A binder for this site on uL18, a protein of the bacterial large ribosomal subunit, faced a mixed chemical problem. The target's strands and flanking loops set aromatic and aliphatic side chains among polar and charged ones, so covering the greasy surface also meant finding partners for groups that would otherwise bond to water.

Target sequence: MSKRLISKLHNKSQRKARIRSTVIGTTNRPRLSVFVSNLHITAQIIDDSTHKTLIYVTTVGQKSLKGTMTEKAEWVGTEIAKKAKSSKINKVVLDRGGKLYHGRVAKLADAARKEGLEF

Starting binder, 63 residues with three helices: SDQEMLEKLVAAMVRYMNEDPNLSFKEALEMAVKELGISPAEAKKHEPDLREQFDPPEEQQNQ

In silico complex, binder last:
Amino acid sequence: MSKRLISKLHNKSQRKARIRSTVIGTTNRPRLSVFVSNLHITAQIIDDSTHKTLIYVTTVGQKSLKGTMTEKAEWVGTEIAKKAKSSKINKVVLDRGGKLYHGRVAKLADAARKEGLEF
Amino acid sequence: SDQEMLEKLVAAMVRYMNEDPNLSFKEALEMAVKELGISPAEAKKHEPDLREQFDPPEEQQNQ
Repeated sequence: MSKRLISKLHNKSQRKARIRSTVIGTTNRPRLSVFVSNLHITAQIIDDSTHKTLIYVTTVGQKSLKGTMTEKAEWVGTEIAKKAKSSKINKVVLDRGGKLYHGRVAKLADAARKEGLEF
Repeated sequence: SDQEMLEKLVAAMVRYMNEDPNLSFKEALEMAVKELGISPAEAKKHEPDLREQFDPPEEQQNQ
């Protein structure tokens, strides 16, 4: 059985393609968006009413940042929460981008909550 | 700085791709470049780093 046939069996329920977000943030409770790849993690806080990114943190280009993806996830969570605090953003809605709440997303979320971000 | 611009590109591309799951790497980059007002040469400088985040299955072989 070819890889192409196996992919067709998954077309109706699970695809490798990105999943469109259904989570919507507001000015008072913006959306915390998390995007994970094999090498990098990016989080951003988006005001969906203006379609603008308010705050972002990414591991991309961070040459001094070392460690496992779990450690990087914790760093991103801590940093995004710190920036949110500085911008007086206390509450967000989490957008996992279709990922389950475990692994790297969970580590990011736990670190952000420890730093005071509510969601 | 170069890092700050790279981070802005990543954030914009993630946002565009989240809104349109059919957007290719090249399309998302073009939209981000237009939004940020940077030159094609500046954008091309960042492409290797950007591809590390956006490892898209169908657009990896755009060369």

Every structure and outcome here came from computation, with nothing measured at the bench. Each mutant was made from the baseline, the best design up to that point, and its edits were carried forward only if it did better.

## Mutant 1: Glu7→Gln

Glu7→Gln, in helix 1, was predicted to diminish binding. The glutamate had rested against target Tyr56 and Thr58 and hydrogen-bonded to Gln62. Glutamine, similar in size but neutral, kept only Thr58 of these partners and bonded to the backbone of target Val60, while binder Gln3 lost its own bond to that backbone. The rearrangement was apparently a poor trade.

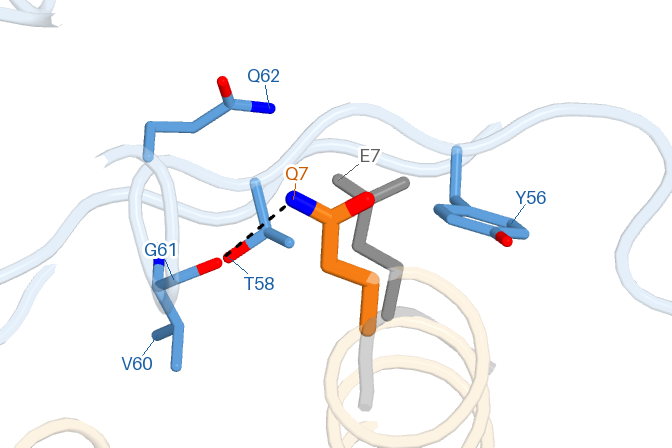
Glu7→Gln is shown with the old side chain in gray, the new one in orange, and target residues, including Tyr56, Val60 and Gln62, in blue. Dashes in these pictures mark polar contacts in a single prediction; the text goes by what most predictions agree on, which may be fewer bonds.

## Mutant 2: Lys8→Asn + Leu23→Arg + Glu52→Thr

With Lys8→Asn + Leu23→Arg + Glu52→Thr, predicted affinity decreased sharply. Lys8 had leaned on target Tyr56, and Glu52, in helix 3, had touched target Leu39 and hydrogen-bonded to Ser37 and His40. Binder Leu23, in a loop, had no regular partner. The mutant could not be placed reliably on the target, and no single edit could be blamed.

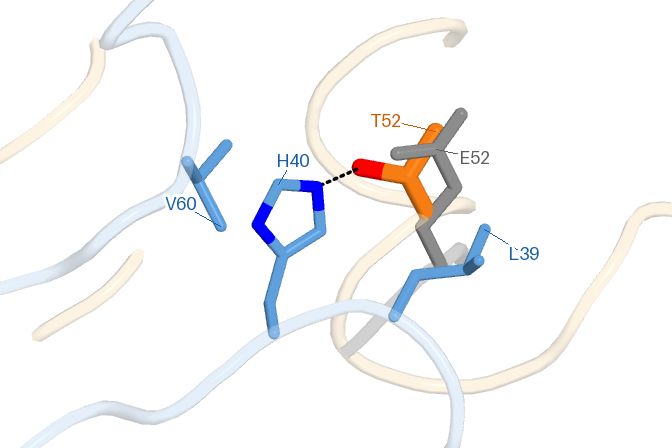
Glu52→Thr is shown beside target Leu39, His40 and Val60.

## Mutant 3: Leu6→Ala + Val14→Lys

Leu6→Ala + Val14→Lys gave a far poorer predicted binder. These helix 1 positions had covered target Val60 and Phe35, respectively. Trimming one hydrophobic contact and putting a charge into the other may have unseated the helix, but there was no dependable bound structure to check.

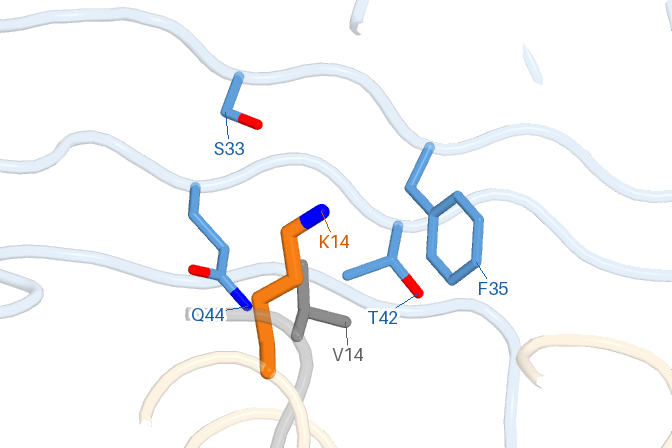
Val14→Lys appears with target Ser33, Phe35, Thr42 and Gln44.

## Mutant 4: Pro21→Trp

Pro21→Trp left predicted affinity about the same. The loop proline had made no lasting contact, whereas tryptophan lay against target Leu9, His10 and Ser13. The binder shifted, and among other gains its Glu19 formed a salt bridge with target Arg31. The added contacts brought no clear advantage.

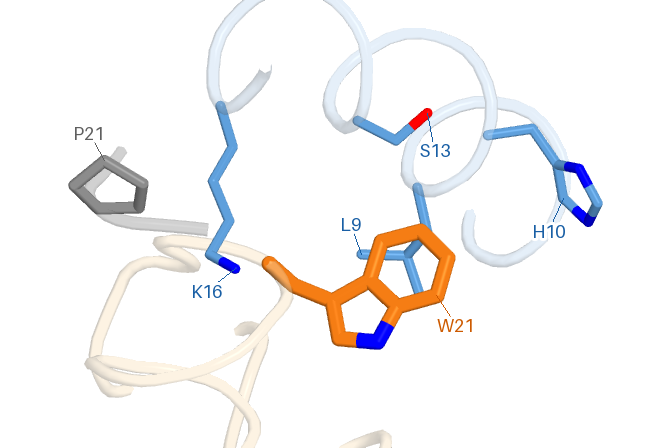
Pro21→Trp is shown near target Leu9, His10 and Ser13, with the old binder superimposed on the new pose.

## Mutant 5: Glu7→Gly + Gln53→His

Glu7→Gly + Gln53→His was predicted to boost binding and became the baseline. Glycine only grazed target Tyr56 and Thr58, while the backbone of binder Glu4 gained a hydrogen bond to Tyr56. In helix 3, histidine retained glutamine's packing against target Phe35, His40 and Val60, still bonded to Ser37 and Thr42, and also reached Ile41. A flat ring with polar nitrogens plausibly suited this partly aromatic, partly hydroxyl-lined patch, although neither edit was tested alone.

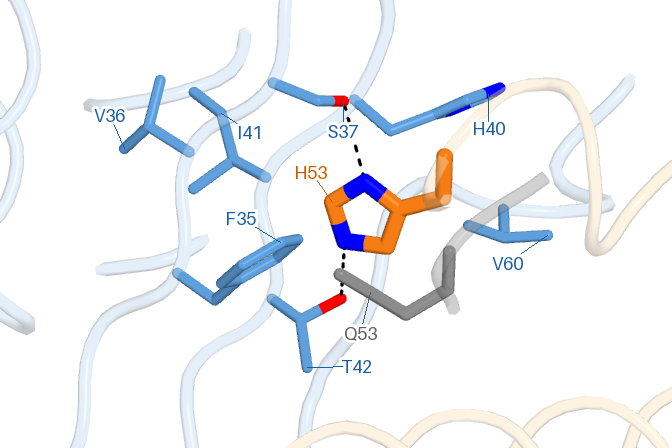
Gln53→His is shown among target Phe35, Ser37, His40, Ile41 and Thr42.

## Mutant 6: His53→Leu + Phe54→His

His53→Leu + Phe54→His was expected to hurt. Leucine still met target Phe35 and Val60, but its side chain could not hydrogen-bond to Ser37 or Thr42. Next door, binder position 54 lost its hold on target Phe35. Either loss could have mattered, despite extra packing along helix 1.

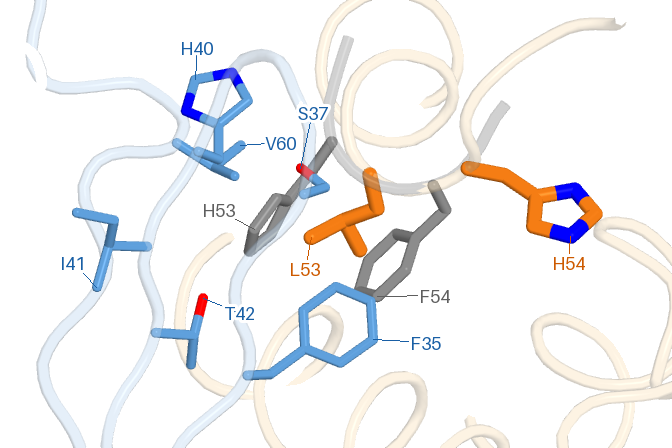
His53→Leu + Phe54→His appears with target Phe35, Ser37, Thr42 and Val60.

## Mutant 7: Ala11→Tyr + Gln61→Tyr

Ala11→Tyr + Gln61→Tyr made the design much less likely to bind, by the model. Ala11, in helix 1, had nestled against target Tyr56 with its backbone bonded to target Gln44, while Gln61, in the binder's tail, had no regular partner. Crowding at position 11 seemed the likelier cause, though no trustworthy complex emerged to show it.

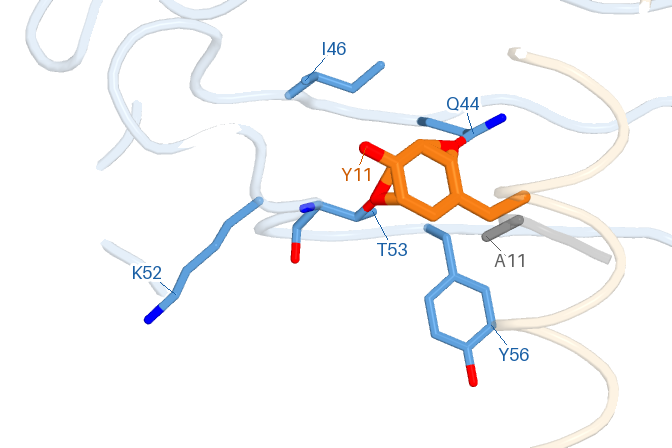
Ala11→Tyr is shown beside target Gln44, Ile46 and Tyr56.

## Mutant 8: Met31→Leu

Met31→Leu had little effect on predicted binding. Neither side chain engaged the target consistently from this position in helix 2.

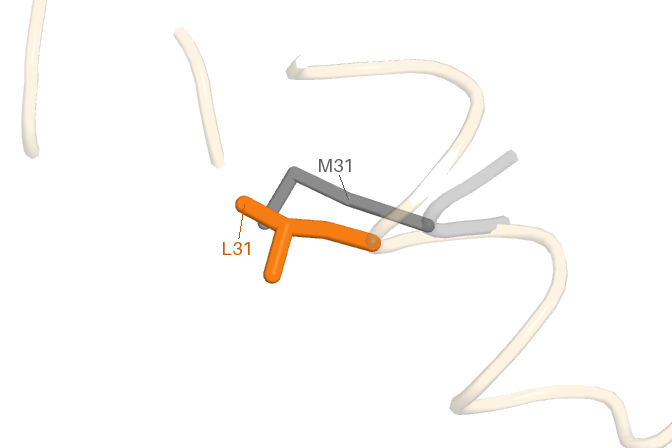
Met31→Leu is shown with no target residue near enough to draw.

## Mutant 9: Gln3→Thr + Asp20→His

Gln3→Thr + Asp20→His was expected neither to help nor to hurt. At the start of helix 1, threonine gave up the bond to target Val60's backbone and the contact with Gly61, suggesting that these were dispensable. Binder loop position 20 had no stable contact before or after.

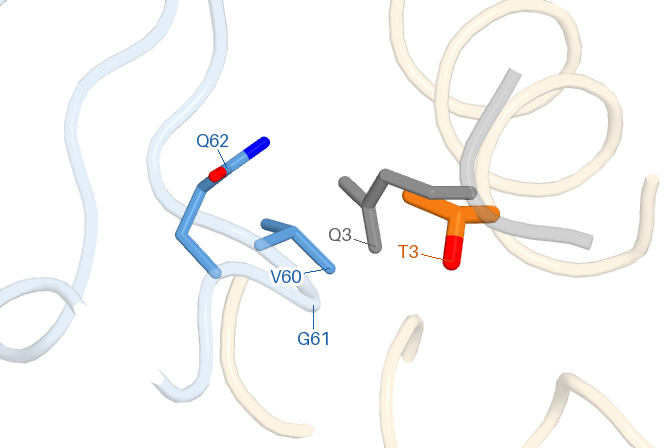
Gln3→Thr appears near target Val60, Gly61 and Gln62.

## Mutant 10: Lys8→Ala

After Lys8→Ala, predicted affinity held roughly level. Lysine's packing against target Tyr56 gave way to a hydrogen bond from the alanine backbone to the same residue, so the long side chain seemed unnecessary.

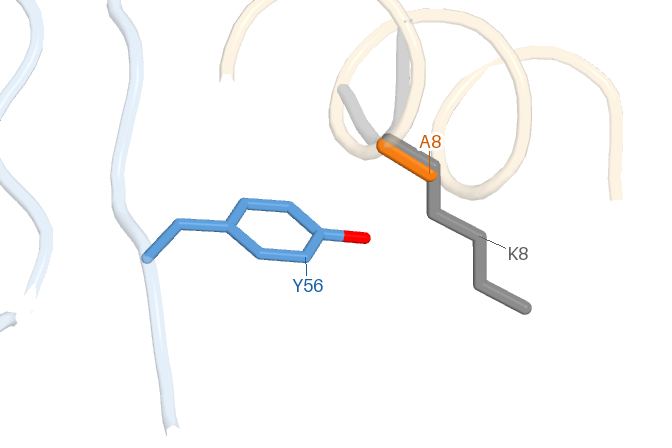
Lys8→Ala is shown next to target Tyr56.

## Mutant 11: Ile38→Leu + His53→Val

Ile38→Leu + His53→Val produced a poorer predicted binder. Loop position 38 had no steady partner in either form, which pointed toward position 53. Valine touched target His40 and Val60 and bonded to Ser37 through its backbone, but lost Phe35, Ile41 and Thr42. It was probably too short and nonpolar to replace histidine.

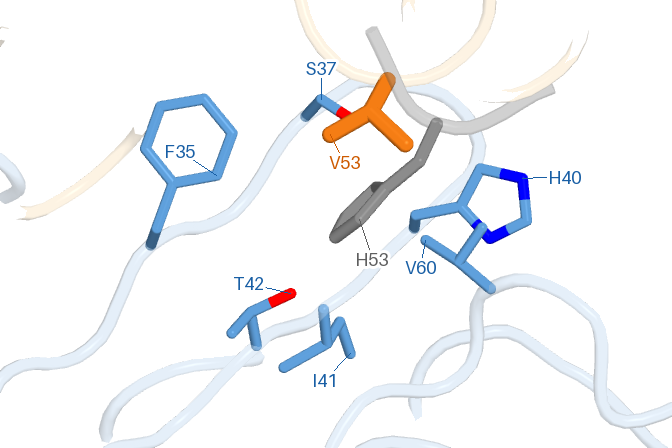
His53→Val is shown among target Phe35, Ser37, His40, Thr42 and Val60.

## Mutant 12: Gln60→Asn

Gln60→Asn left the design about as likely to bind, by the model. This tail glutamine had only brushed target Asn38 and Leu39, so there was little to lose when the shorter asparagine let go.

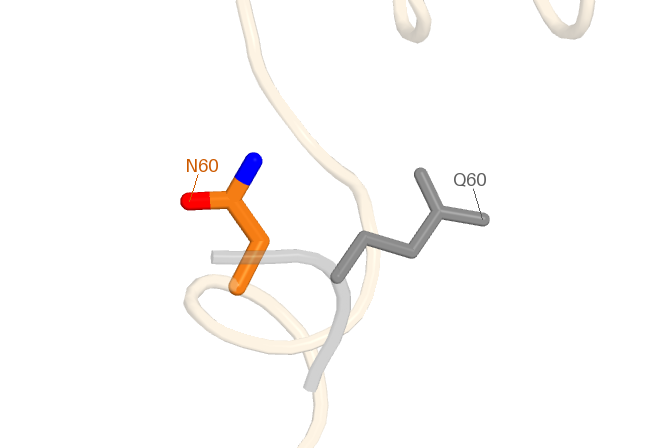
Gln60→Asn is shown with the old binder superimposed on the new pose and no target residue within drawing range.

## Mutant 13: Asp2→Glu + Val14→Ala + Asn22→Asp

Predicted affinity increased with Asp2→Glu + Val14→Ala + Asn22→Asp, and all three edits entered the baseline. Positions 2 and 22 made no persistent contacts, and alanine touched target Phe35 as valine had. Elsewhere in helix 1, Val10 reached target Thr58, Met17 settled against target Phe35, and Asn18 bonded to the backbone of target Val34. The smaller side chain may have let the helix sit closer, though its contribution was not isolated.

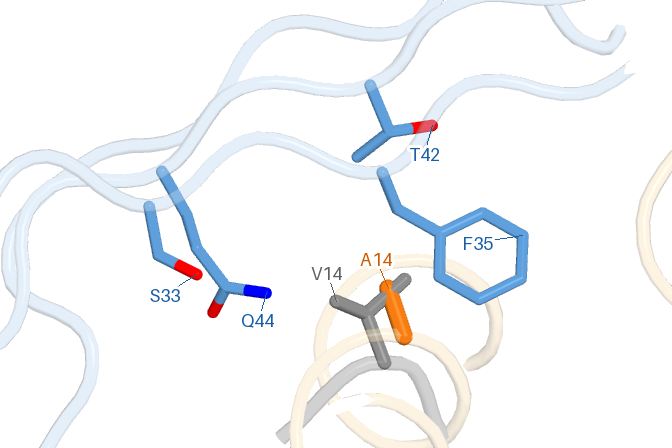
Val14→Ala appears with target Ser33, Phe35, Thr42 and Gln44.

## Mutant 14: Glu52→Gln

Glu52→Gln gave a comparable predicted binder. Acid and amide both hydrogen-bonded to target His40, suggesting that this contact did not need a negative charge.

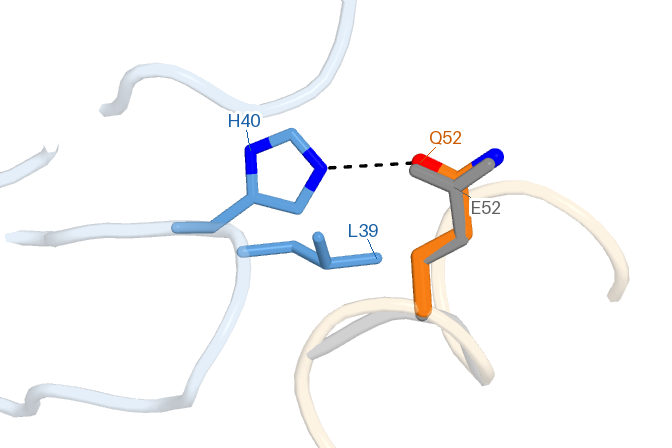
Glu52→Gln is shown beside target Leu39 and His40.

## Mutant 15: Glu4→Ser + Leu6→Tyr + Met17→Asp

Glu4→Ser + Leu6→Tyr + Met17→Asp, all in helix 1, was predicted to diminish binding greatly. Serine lost the backbone bond to target Tyr56, tyrosine stayed on target Val60, and aspartate formed a salt bridge with target Arg18 while still touching Phe35. The binder shifted, breaking its Gln3 contacts and the bond from its Asn18 to target Ser33. Extra bulk at position 6, or a charge against an aromatic ring, may have outweighed the salt bridge.

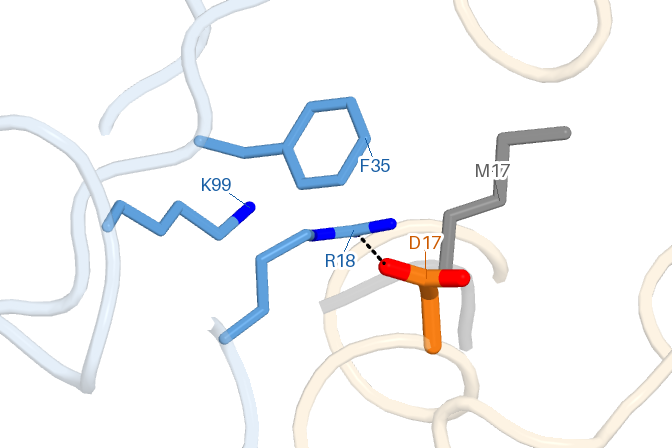
Met17→Asp appears near target Arg18, Phe35 and Lys99.

## Mutant 16: Leu6→Ser + Glu19→Trp + His53→Ser

Leu6→Ser + Glu19→Trp + His53→Ser was expected to hurt badly. Ser6 no longer held target Val60, and Ser53 made only a backbone bond to target Ser37. Trp19 lost the backbone bond to target Arg20 and merely skimmed the surface. The binder moved and gained hydrogen bonds elsewhere, which apparently could not repay the lost packing.

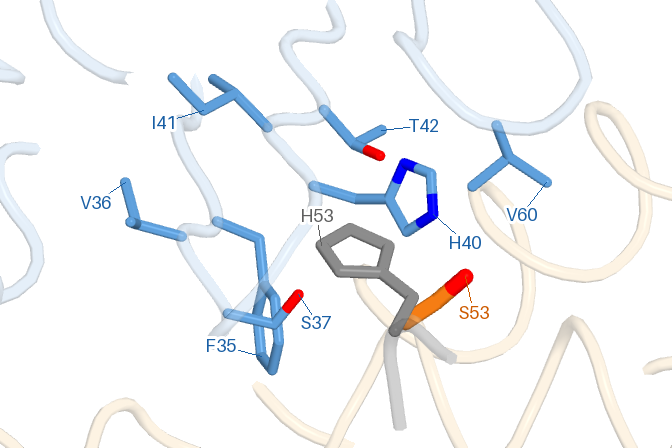
His53→Ser is shown among target Phe35, Ser37, His40 and Thr42.

## Mutant 17: Glu19→Arg

Glu19→Arg, at the end of helix 1, was predicted to boost binding and was kept. Arginine preserved the backbone bond to target Arg20, and added hydrogen bonds to the backbones of target Ser21 and Val23 and a salt bridge with Asp48. Binder Asn18 exchanged target Ser33 and Val34 for Arg31 and Asp95. Arginine's reach and hydrogen-bond donors probably suited this loop well enough to offset the nearby positive charge of target Arg31.

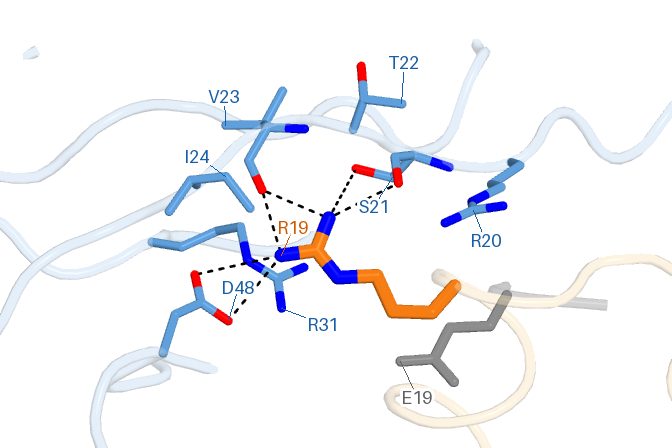
Glu19→Arg is shown with target Arg20, Ser21, Val23, Arg31 and Asp48.

## The resulting design

Mutant 17 was the best overall and a far better predicted binder than the start, carrying Asp2→Glu + Glu7→Gly + Val14→Ala + Glu19→Arg + Asn22→Asp + Gln53→His.

Final sequence: SEQEMLGKLVAAMARYMNRDPDLSFKEALEMAVKELGISPAEAKKHEPDLREHFDPPEEQQNQ

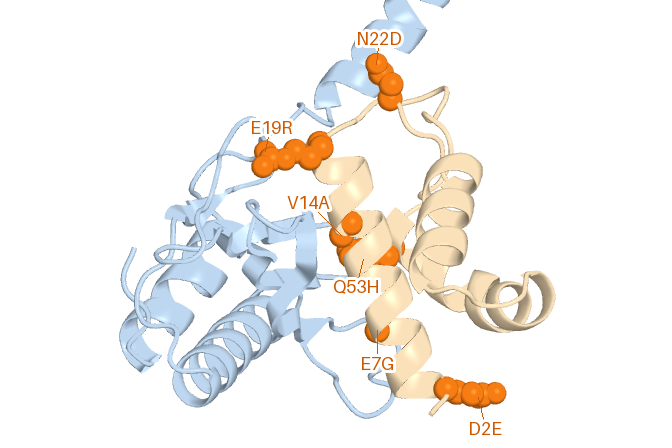
The final complex is shown with the target in pale blue, the binder in pale orange, and side chains that differ from the start as orange spheres.

## What the target wanted

The predictions favored a compact, nonpolar face on helix 1: Leu6 and Val10 over target Val60, alanines at 11 and 14 against target Tyr56 and Phe35, and Met17 also on Phe35. Toward that helix's end they favored polar side chains, with Arg15 bonding to target Thr53, Asn18 to target Arg31 and Asp95, and Arg19 to the target's loop backbone and Asp48. On helix 3, they favored histidine at 53, able both to pack and to hydrogen-bond, flanked by glutamate or glutamine at 52 and by Phe54 on target Phe35.

They disfavored glutamine in place of Glu7. Other choices to avoid, inferred only from combined edits, were bulk at binder position 11, charge at 14 or 17, much smaller or larger residues at 6, and aliphatic or very short ones at 53. Extra contacts alone did not guarantee higher predicted affinity.